User: This site poses a mixed chemical problem. It offers an exposed strand whose backbone needs hydrogen-bonding partners, a helix with greasy and polar faces, and acidic and basic side chains close together. A small binder has to satisfy all of that at once. The target is an AsnC-family transcriptional regulator from Jannaschia helgolandensis, and the binder is a 93-residue miniprotein.
Target sequence: MLDDIDRHLLRQWQADPDLTATDLAAILGLPAARVSRRIDRLRETGVLRGVHGVIDWGALGYTVEVSLRIQLDKTVPGAFDRFMDAARKVPEVTQMQTFLGRVDLRLTVIARDMGHWQTLYRDRILTLPHIAEIEALMHVANVKTDQSLPI
Starting binder sequence: HLRIRDIMARRDRGVSFSEALEAFLEFFLSMIDPFLSDDSAREARRRAREFLDSDDDEAEKRGRLRELVEEIIRRYIGDEVEVDVESEFEEDD

A model of the two together, with the target as the first chain:
């Protein structure tokens, strides 16, 4: 279980990932060795999974985002595994989630423009195995995603 | 025996009706294009462009959009795929 010191440390680090253990120790009012041990524990337990950059896909030219809700032909043995294995190989599929109920999977697909989307859809999405139904929603405007936790 | 349901485009604030309608039709056409012959694809795109460029006002286009989409489906898409479309061109939320 995370204590108040752990939460304060993570809050500071989330806001500025360039902070060193020494910087964090100064902010927290603790010896650097204690902060280092807490960071090590957070990594070892998997609470701190890593640090990575957040990039605006639009600035890299990705202006199209499509949400697909998919039902598979469940009369085919192994349909889920085969579909998921194939979909993982499509770089433009940025998210894949499975569900219990009518919808089996949700994919998020990004593309540079509608021409690229049409090519992706024809060549990479419709060729995925065992699709029975597709529901499709195109996002007309991009909404920024904030990955900061409310800690 | 593929079914395509609920082809939709969500309109954000600041996107005009005409822009959203064009985006929706372009998306709809992209979703059905793999099931069309080259000639049918060309004709479907022509019909959509004529609809977009018509002198009809917004209320008339909202009222006729489903008819256009269903005509394109009926006329150009064969029996091997079932397509159902839901248009959400509602007044601003």
């Amino acid at each position: 279980m995370l204590d108040d010191i752990d939460r304060h440390l993570l809050r500071q680090w989330q806001a500025d990932p360039d902070l060193t253990a020494t910087d964090l120790a100064a902010i927290l009012g603790l010896p650097a060795a204690r902060v280092s041990r807490r960071i090590d524990r957070l990594r070892e337990t998997g609470v701190l999974r890593g640090v990575h950059g957040v990039i605006d896909w639009g600035a890299l030219g990705y202006t199209v985002e499509v949400s697909l809700r998919i039902q598979l032909d469940k009369t085919v043995p192994g349909a889920f595994d085969r579909f998921m294995d194939a979909a993982r190989k499509v770089p433009e599929v940025t998210q894949m989630q499975t569900f219990l109920g009518r919808v089996d999977l949700r994919l998020t697909v990004i593309a540079r423009d509608m021409g690229h989307w049409q090519t992706l859809y024809r060549d990479r999405i419709l060729t995925l195995p065992h699709i029975a139904e597709i529901e499709a929603l195109m996002h007309v405007a991009n909404v920024k995603t904030d990955q900061s936790l409310p800690i | 025996h593929l079914r395509i349901r609920d082809i939709m485009a969500r309109r954000d604030r600041g996107v005009s009706f005409s822009e959203a309608l064009e985006a929706f039709l372009e998306f709809f056409l992209s979703m059905i294009d793999p099931f069309l012959s080259d000639d049918s694809a060309r004709e479907a795109r022509r019909r959509a462009r004529e609809f977009l460029d018509s002198d009809d006002d917004e209320a008339e286009k909202r009222g006729r959009l489903r008819e256009l989409v269903e005509e394109i489906i009926r006329r150009y898409i064969g029996d091997e795929v079932e397509v159902d479309v839901e248009s959400e061109f509602e007044e601003d939320d």
How does the starting design sit on the target?

Model: In the model, the binder's first strand and the loops beside it run along the target strand from A132 to V140. Binder R3, R5, M8 and R10 form backbone-to-backbone hydrogen bonds there, while the R3 and R5 side chains pair with target E133. The binder's first helix covers the target helix: F27 sits among V66, M114, W117, A136, L137 and M138, S30 hydrogen-bonds to W117, D33 engages Q118 and R122, and F35 rests on L126. All these structures and binding effects are calculated, not measured, and only experiments could confirm them.

User: Binder residue 6 is an aspartate on the first strand, beside target E135. Is D6N favourable or unfavourable for binding?

Model: Favourable, according to the prediction, so N6 is carried forward. D6 lies against E135, and both are negatively charged. N6 keeps that contact and adds a hydrogen bond to E135. The likely reason is that a neutral amide removes the repulsion between two acids while staying polar enough to bond with one.

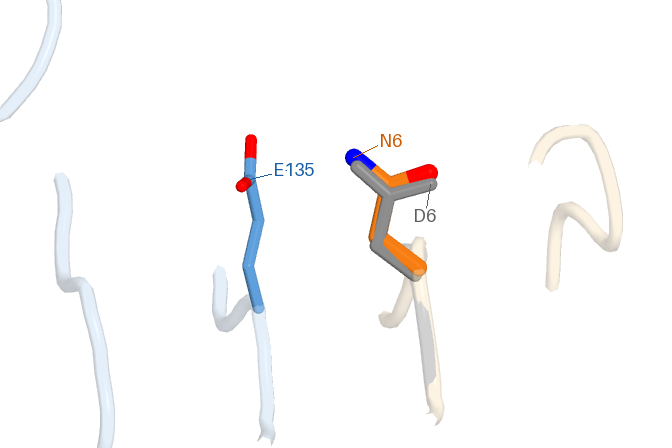
Close-up of D6N beside target E135, with the old side chain in gray, the new one in orange and the target's residue in blue. Each close-up shows one of several predicted models, with close polar atoms joined by dashes; some don't hold up in repeat predictions, and the text doesn't count them.

User: Next to it, in the loop leading into that strand, is R5. Would R5Y make a better binder, a worse one or an equivalent?

Model: A worse binder, the model predicts, so R5 stays. R5 forms salt bridges with target E133 and E135, although it also sits near R102, which carries the same charge. Y5 still touches E133, I134 and E135, keeps the backbone bond to I134 and gains hydrogen bonds to Q71 and R102. What it lacks is a positive charge, and the new hydrogen bonds probably don't make up for the lost salt bridges.

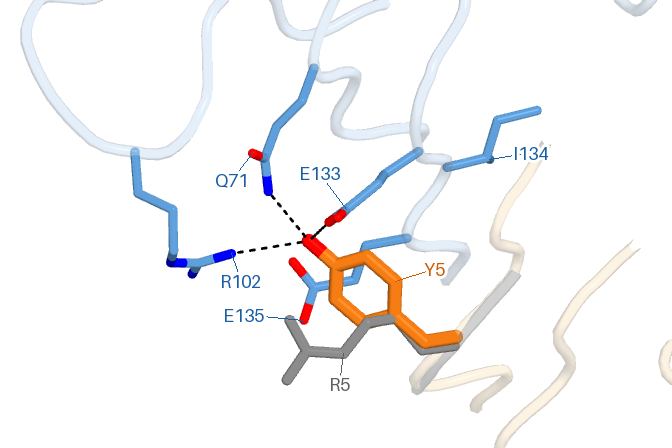
Close-up of R5Y with target residues Q71, R102, E133, I134 and E135.

User: Now three changes together: I7P on the first strand, with D33G and F35I on the first helix. Does the binder attach to the target better than before?

Model: No, it is predicted to attach far less well, and the best design so far stands. Before the changes, I7 only grazes A136, D33 hydrogen-bonds to Q118, and F35 rests on L126. Afterwards, the model gives no trustworthy placement for any of the three, so there are no new contacts to interpret. Proline can disturb a strand and glycine can loosen a helix, but this design can't show which change does the harm.

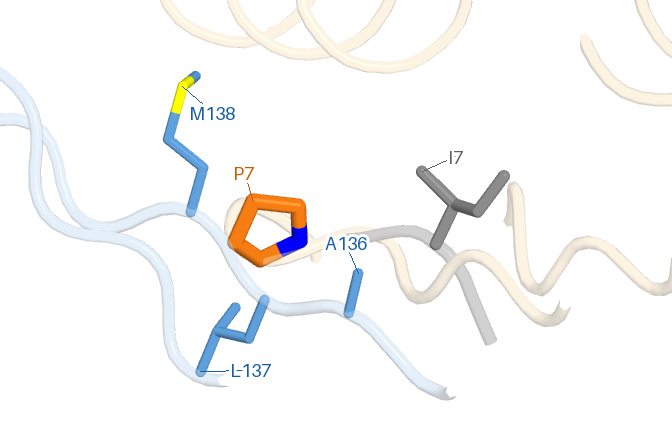
Close-up of I7P, with the variant laid onto the earlier design's pose, near target residues A136, L137 and M138.

User: At the very start of the chain, H1 sits in a loop. Does H1I strengthen the binder's hold?

Model: No, binding is predicted to get weaker, and H1 is kept. The changed residue itself explains little, since both H1 and I1 only brush A132. The visible difference is nearby, where R5 loses its contact and salt bridge with E135. That may contribute, but the contacts don't show why a change at residue 1 would cause it.

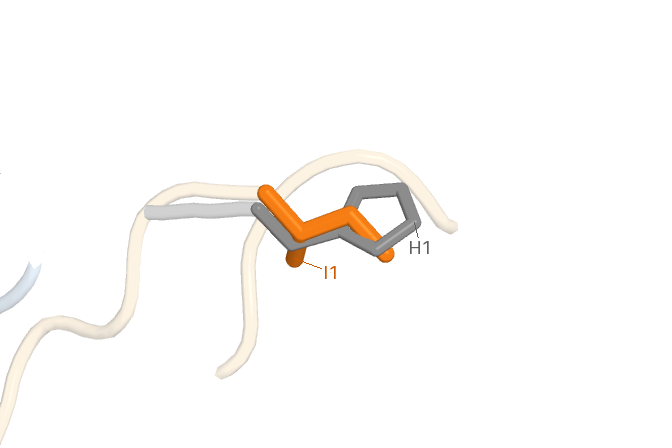
Close-up of H1I, where no target residue is close enough to be drawn.

User: Back on the first strand, R10 pairs with the target through its backbone. Is R10H favourable or unfavourable?

Model: Unfavourable, by the model's estimate, so R10 remains. R10 makes backbone hydrogen bonds with M138 and V140. H10 rests against V140 but loses both bonds. Elsewhere, E26 gains a contact with M114, while R5 loses its salt bridge with E135. The weaker strand pairing is a plausible main cost, one that a side-chain contact with V140 doesn't appear to repay.

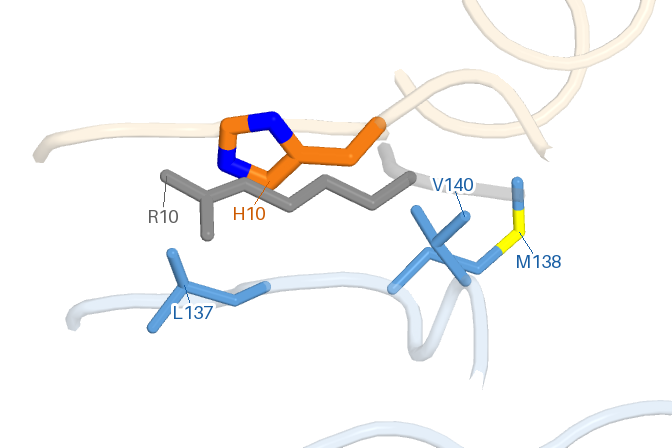
Close-up of R10H with target residues L137, M138 and V140.

User: On the first helix, M31 faces the target helix. Is M31I a better binder, a worse one or an equivalent?

Model: A much worse binder, in the prediction, and M31 is retained. M31 touches W117, Y121 and A136, and its backbone hydrogen-bonds to Y121. I31 keeps the backbone bond and the Y121 contact but loses W117 and A136. R5 also loses E135, and R10 loses its backbone bond with V140. Isoleucine is greasy too, so the problem is probably shape: it is shorter and branched, and seems not to fill the space that methionine does.

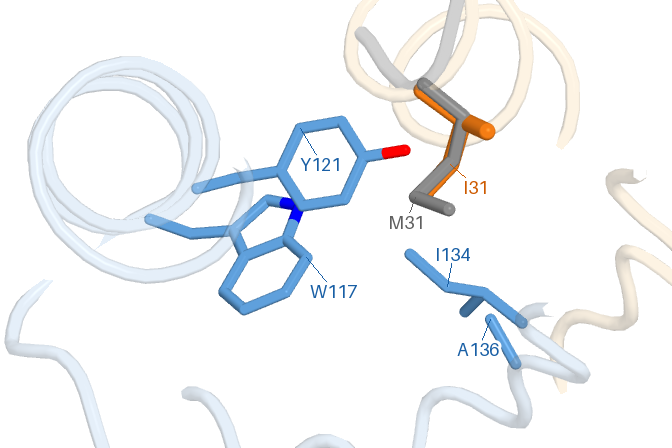
Close-up of M31I with target residues W117, Y121, I134 and A136.

User: R13 is in the loop after the first strand and has no lasting contact with the target. Would R13L help the binder attach?

Model: No, it is expected to attach far less well, so R13 stays. L13 does gain a contact with V140, and E26 gains one with M114. But R10 loses its backbone bonds with both M138 and V140. The new greasy contact seems to come at the expense of strand pairing, which would be a poor trade.

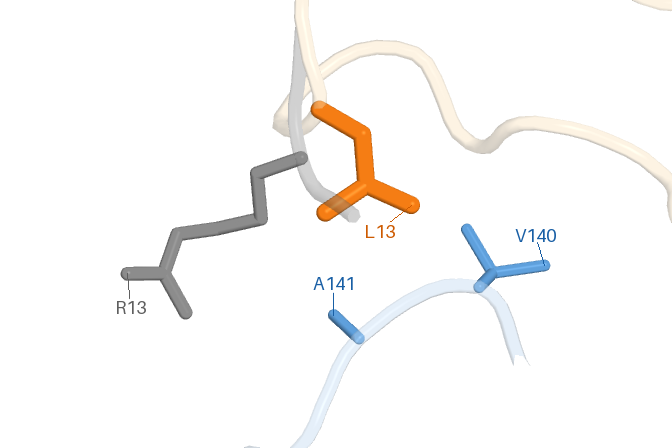
Close-up of R13L with target residues V140 and A141.

User: Another set of three: R5M in the loop before the strand, with A23M and P34A on the first helix. Does it strengthen the hold?

Model: No, binding is predicted to become much weaker, and none of the three is kept. M5 keeps the backbone bond to I134 but loses the salt bridges with E133 and E135. M23 settles against M138, which A23 hardly reaches. A34 keeps R122 but loses Y121 and L126, which P34 covers. S30 gains M114 and D33 gains a salt bridge with R122, yet M8 and R10 lose strand bonds. Losing the positive charge at residue 5 may well matter, but the three effects can't be separated.

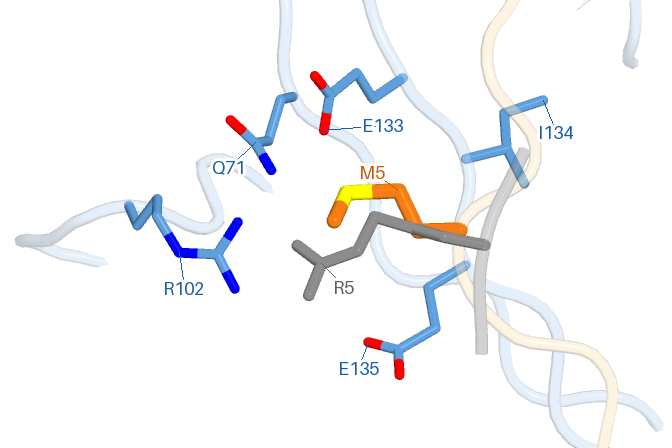
Close-up of R5M with target residues Q71, R102, E133, I134 and E135.

User: Near the far end of the chain, E88 sits in a loop away from the target. Is E88P favourable or unfavourable?

Model: Favourable, the model suggests, so P88 joins N6 in the best design so far. Neither E88 nor P88 holds a lasting contact with the target. The one gain is nearby, where E90 comes to rest on L137. Proline may help by stiffening the loop, but the contacts don't really explain the result.

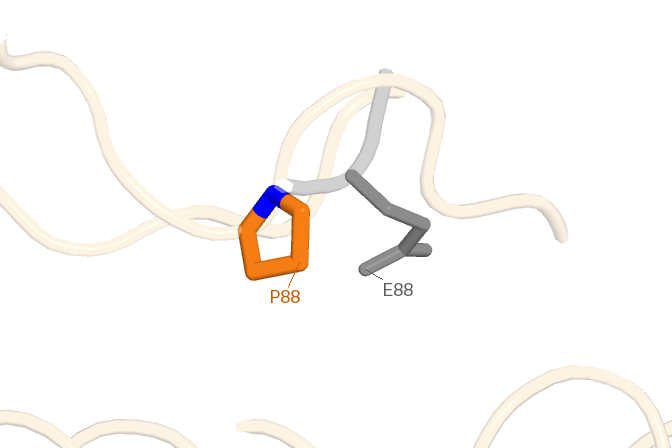
Close-up of E88P, where no target residue is close enough to be drawn.

User: Three loop positions now: L2V, R5T and D12S. Is the design better, worse or equivalent?

Model: Much worse, as predicted, and all three changes are dropped. L2 rests on I131, while V2 holds nothing steadily. R5 has its salt bridges with E133 and E135 and its backbone bond to I134, while T5 only grazes E135 and A136. D12 touches A141, and S12 does not. R10 also loses its backbone bonds with M138 and V140. Smaller side chains and a missing charge fit this broad loss of contact, though no single change can be blamed.

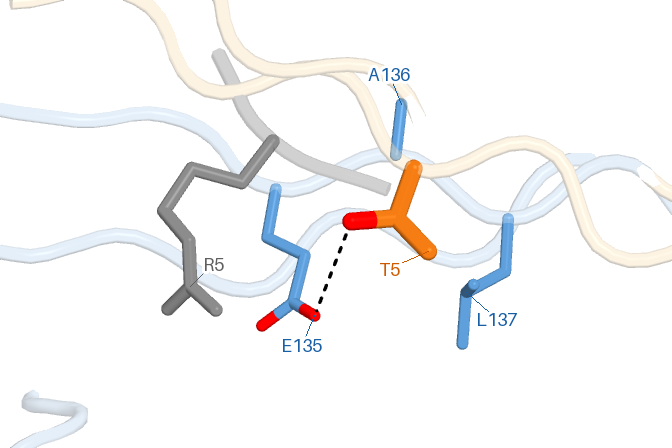
Close-up of R5T, with the old binder laid onto the new pose, near target residues E135, A136 and L137.

User: What about D12 alone? With D12I, does the binder attach better than before?

Model: No, it is predicted to attach far less well, so D12 stays. D12 rests on A141, whereas I12 shifts to V140. Meanwhile M8 loses its backbone bond with M138, and R10 loses those with M138 and V140. As with R13L, a greasy side chain finds V140 while the strand pairing suffers, and that loss is the likelier cause.

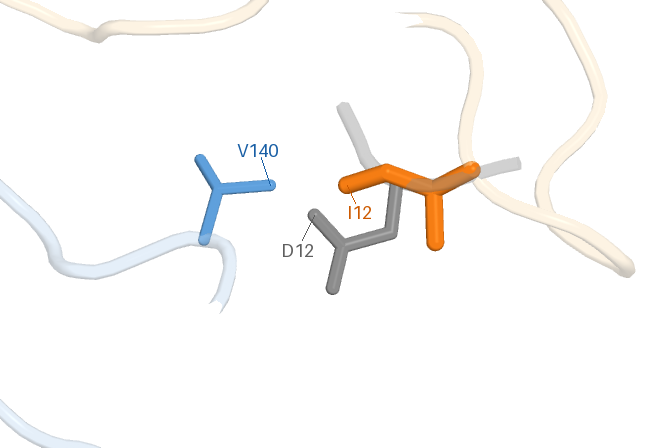
Close-up of D12I, with the old binder laid onto the new pose, near target residue V140.

User: Consider A9V and R11P on the first strand, together with E90M in the loop near the chain's end. Do they strengthen the hold?

Model: Yes, they strengthen binding in the prediction, and all three are carried forward. A9 only skims L137, M138 and V140, while V9 sits firmly against M138 and V140. R11 has no steady contact, and P11 just grazes V140. M90 keeps E90's contact with L137. In addition, L2 reaches I134, N6 gains a backbone bond with A136, and the R13 backbone bonds to N142. More greasy surface against a greasy strand is a reasonable explanation, but the credit belongs to the set.

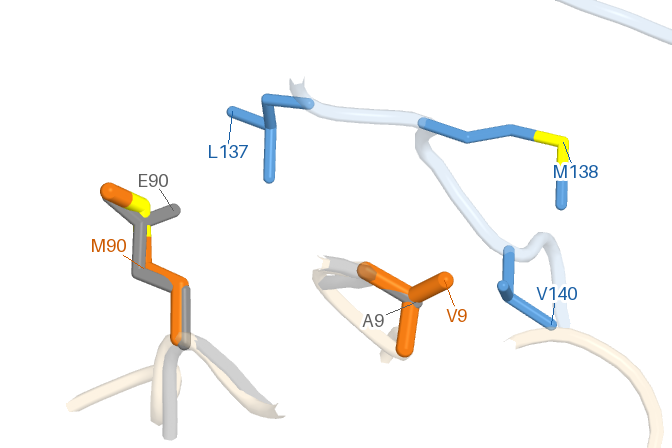
Close-up of A9V and E90M with target residues L137, M138 and V140.

User: I4 is in the loop before the first strand. On this new best design, is I4M favourable or unfavourable?

Model: Neither; it looks neutral in the prediction, and I4 is kept. Both residues merely skim Y121 and I134. R10 gains a contact with H139, while the backbone bonds from N6 to A136 and from M31 to Y121 disappear. Swapping one greasy side chain for another at a lightly used spot would be expected to change little, and those two bonds seem dispensable here.

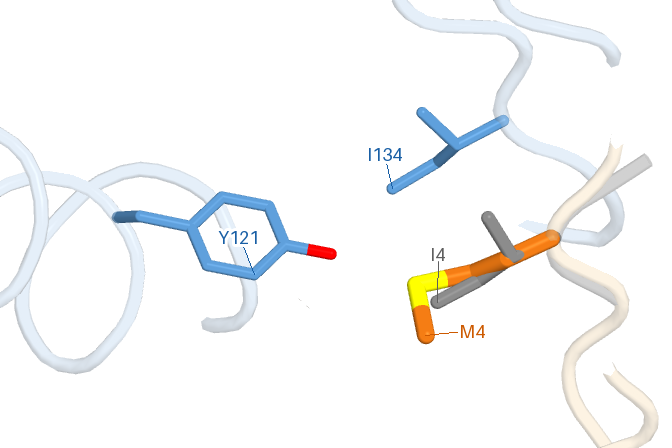
Close-up of I4M with target residues Y121 and I134.

User: V15 sits in the loop after the strand, against V140 and N142. Is V15I a better binder, a worse one or an equivalent?

Model: A far worse binder, by prediction, so V15 stays. I15 keeps V140 but loses N142. The R13 backbone bond to N142 goes as well, along with M90's contact with L137 and N6's backbone bond. The change adds just one carbon, so a tight fit around residue 15 is a fair guess.

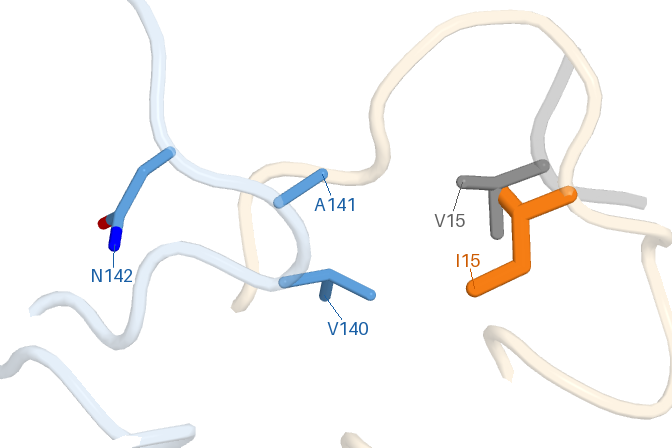
Close-up of V15I with target residues V140, A141 and N142.

User: Three more together: L2G, M8N and D12H, spread over the first strand and its flanking loops. Does the binder attach better?

Model: No, the model expects it to attach far less well, and the best design so far is unchanged. Beforehand, L2 rests on I134, M8 pairs with A136 and M138 and covers L137, and D12 bonds through its backbone to V140 and touches A141. Afterwards, none of the three can be placed reliably. Two greasy side chains are lost from a greasy surface, which may be part of the reason, but the changes can't be told apart.

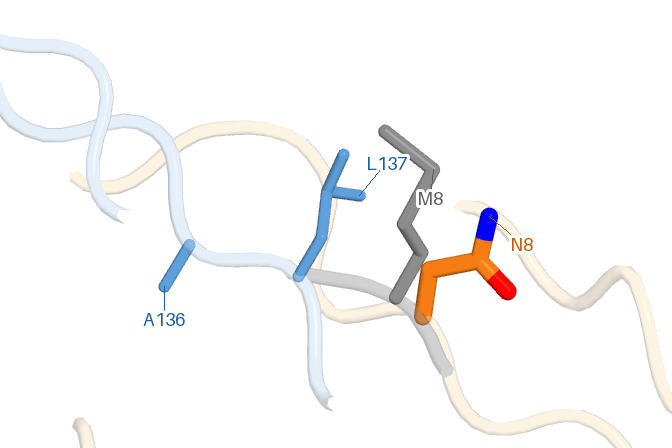
Close-up of M8N with target residues A136 and L137.

User: F35, on the first helix, sits against L126. Does F35N strengthen the hold?

Model: No, binding is predicted to get weaker, and F35 is kept. N35 has no lasting contact with the target, so L126 loses its greasy partner. The M31 backbone bond to Y121 also goes, but I4M loses that same bond at no predicted cost. The missing aromatic contact is therefore the likelier reason.

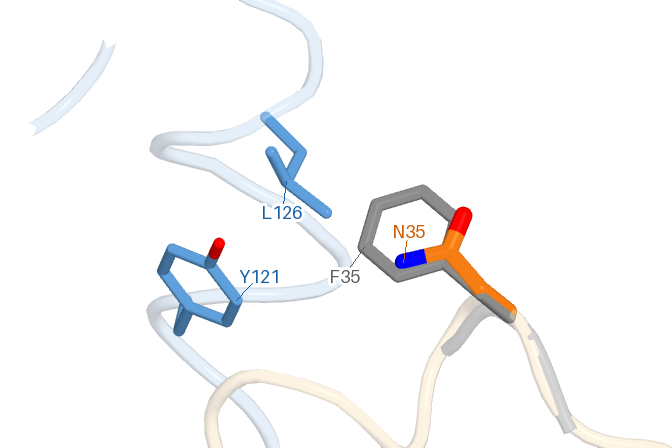
Close-up of F35N with target residues Y121 and L126.

User: E26, also on the first helix, touches M114. Is E26D favourable or unfavourable?

Model: Neither; the prediction puts it level with the best design so far, and E26 is kept. D26 has the same charge, is slightly shorter and still touches M114. With charge and contact both preserved, little change is what one would expect.

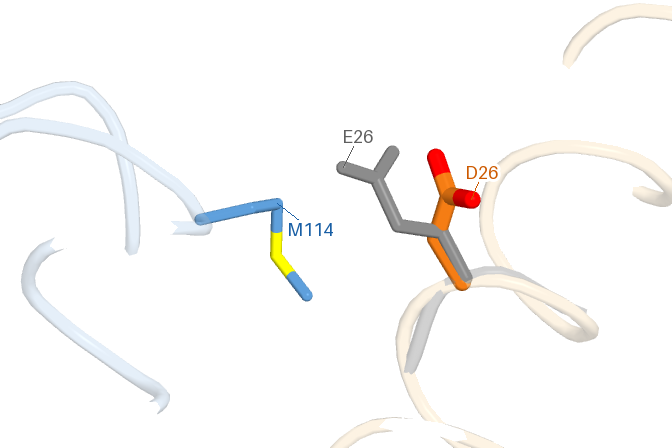
Close-up of E26D with target residue M114.

User: Which design comes out best overall, and what does it carry?

Model: The best is the one with D6N, E88P, A9V, R11P and E90M, and it is predicted to bind far better than the start.
Final binder sequence: HLRIRNIMVRPDRGVSFSEALEAFLEFFLSMIDPFLSDDSAREARRRAREFLDSDDDEAEKRGRLRELVEEIIRRYIGDEVEVDVESPFMEDD

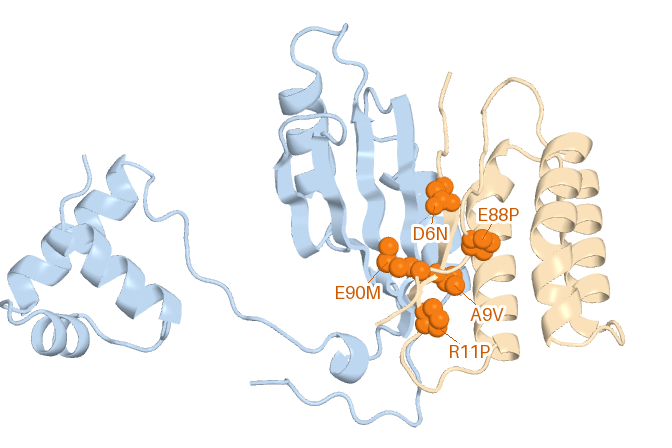
The whole final complex, with the target in pale blue, the binder in pale orange and the side chains that differ from the start as orange spheres.

User: So what does this target want from a binder?

Model: Above all, the predictions favor a first strand that stays paired with the target strand. M8 and R10 carry much of that pairing. R10H, R13L and D12I all lose R10's backbone bonds and all are predicted to be worse, even though each new side chain touches V140. So R10, D12 and R13 are best left alone, and greasy replacements at 12 and 13 avoided.

Beside target E133 and E135, the binder needs positive charge or neutral polarity. Arginine suits residue 5: tyrosine is worse alone, and methionine and threonine appear only in sets that fare far worse. At residue 6, asparagine is favored over aspartate.

Along L137, M138 and V140, greasy side chains seem welcome where they fit. Valine at 9 and methionine at 90 belong to a favored set, so their separate worth is unknown, as is that of proline at 11. Valine at 15 should not grow into isoleucine.

On the helix, residue 31 wants methionine's long, flexible side chain, and residue 35 a greasy one, with phenylalanine the safe choice. Residue 26 accepts either acid, and residue 4 either isoleucine or methionine. F27 has the widest set of greasy contacts, and S30 and R45 hydrogen-bond to the target helix. None of those three is varied here, so keeping them is sensible but untested.

Residues 1 and 88 are reminders of the limits: histidine and proline are favored there, but the contacts don't say why.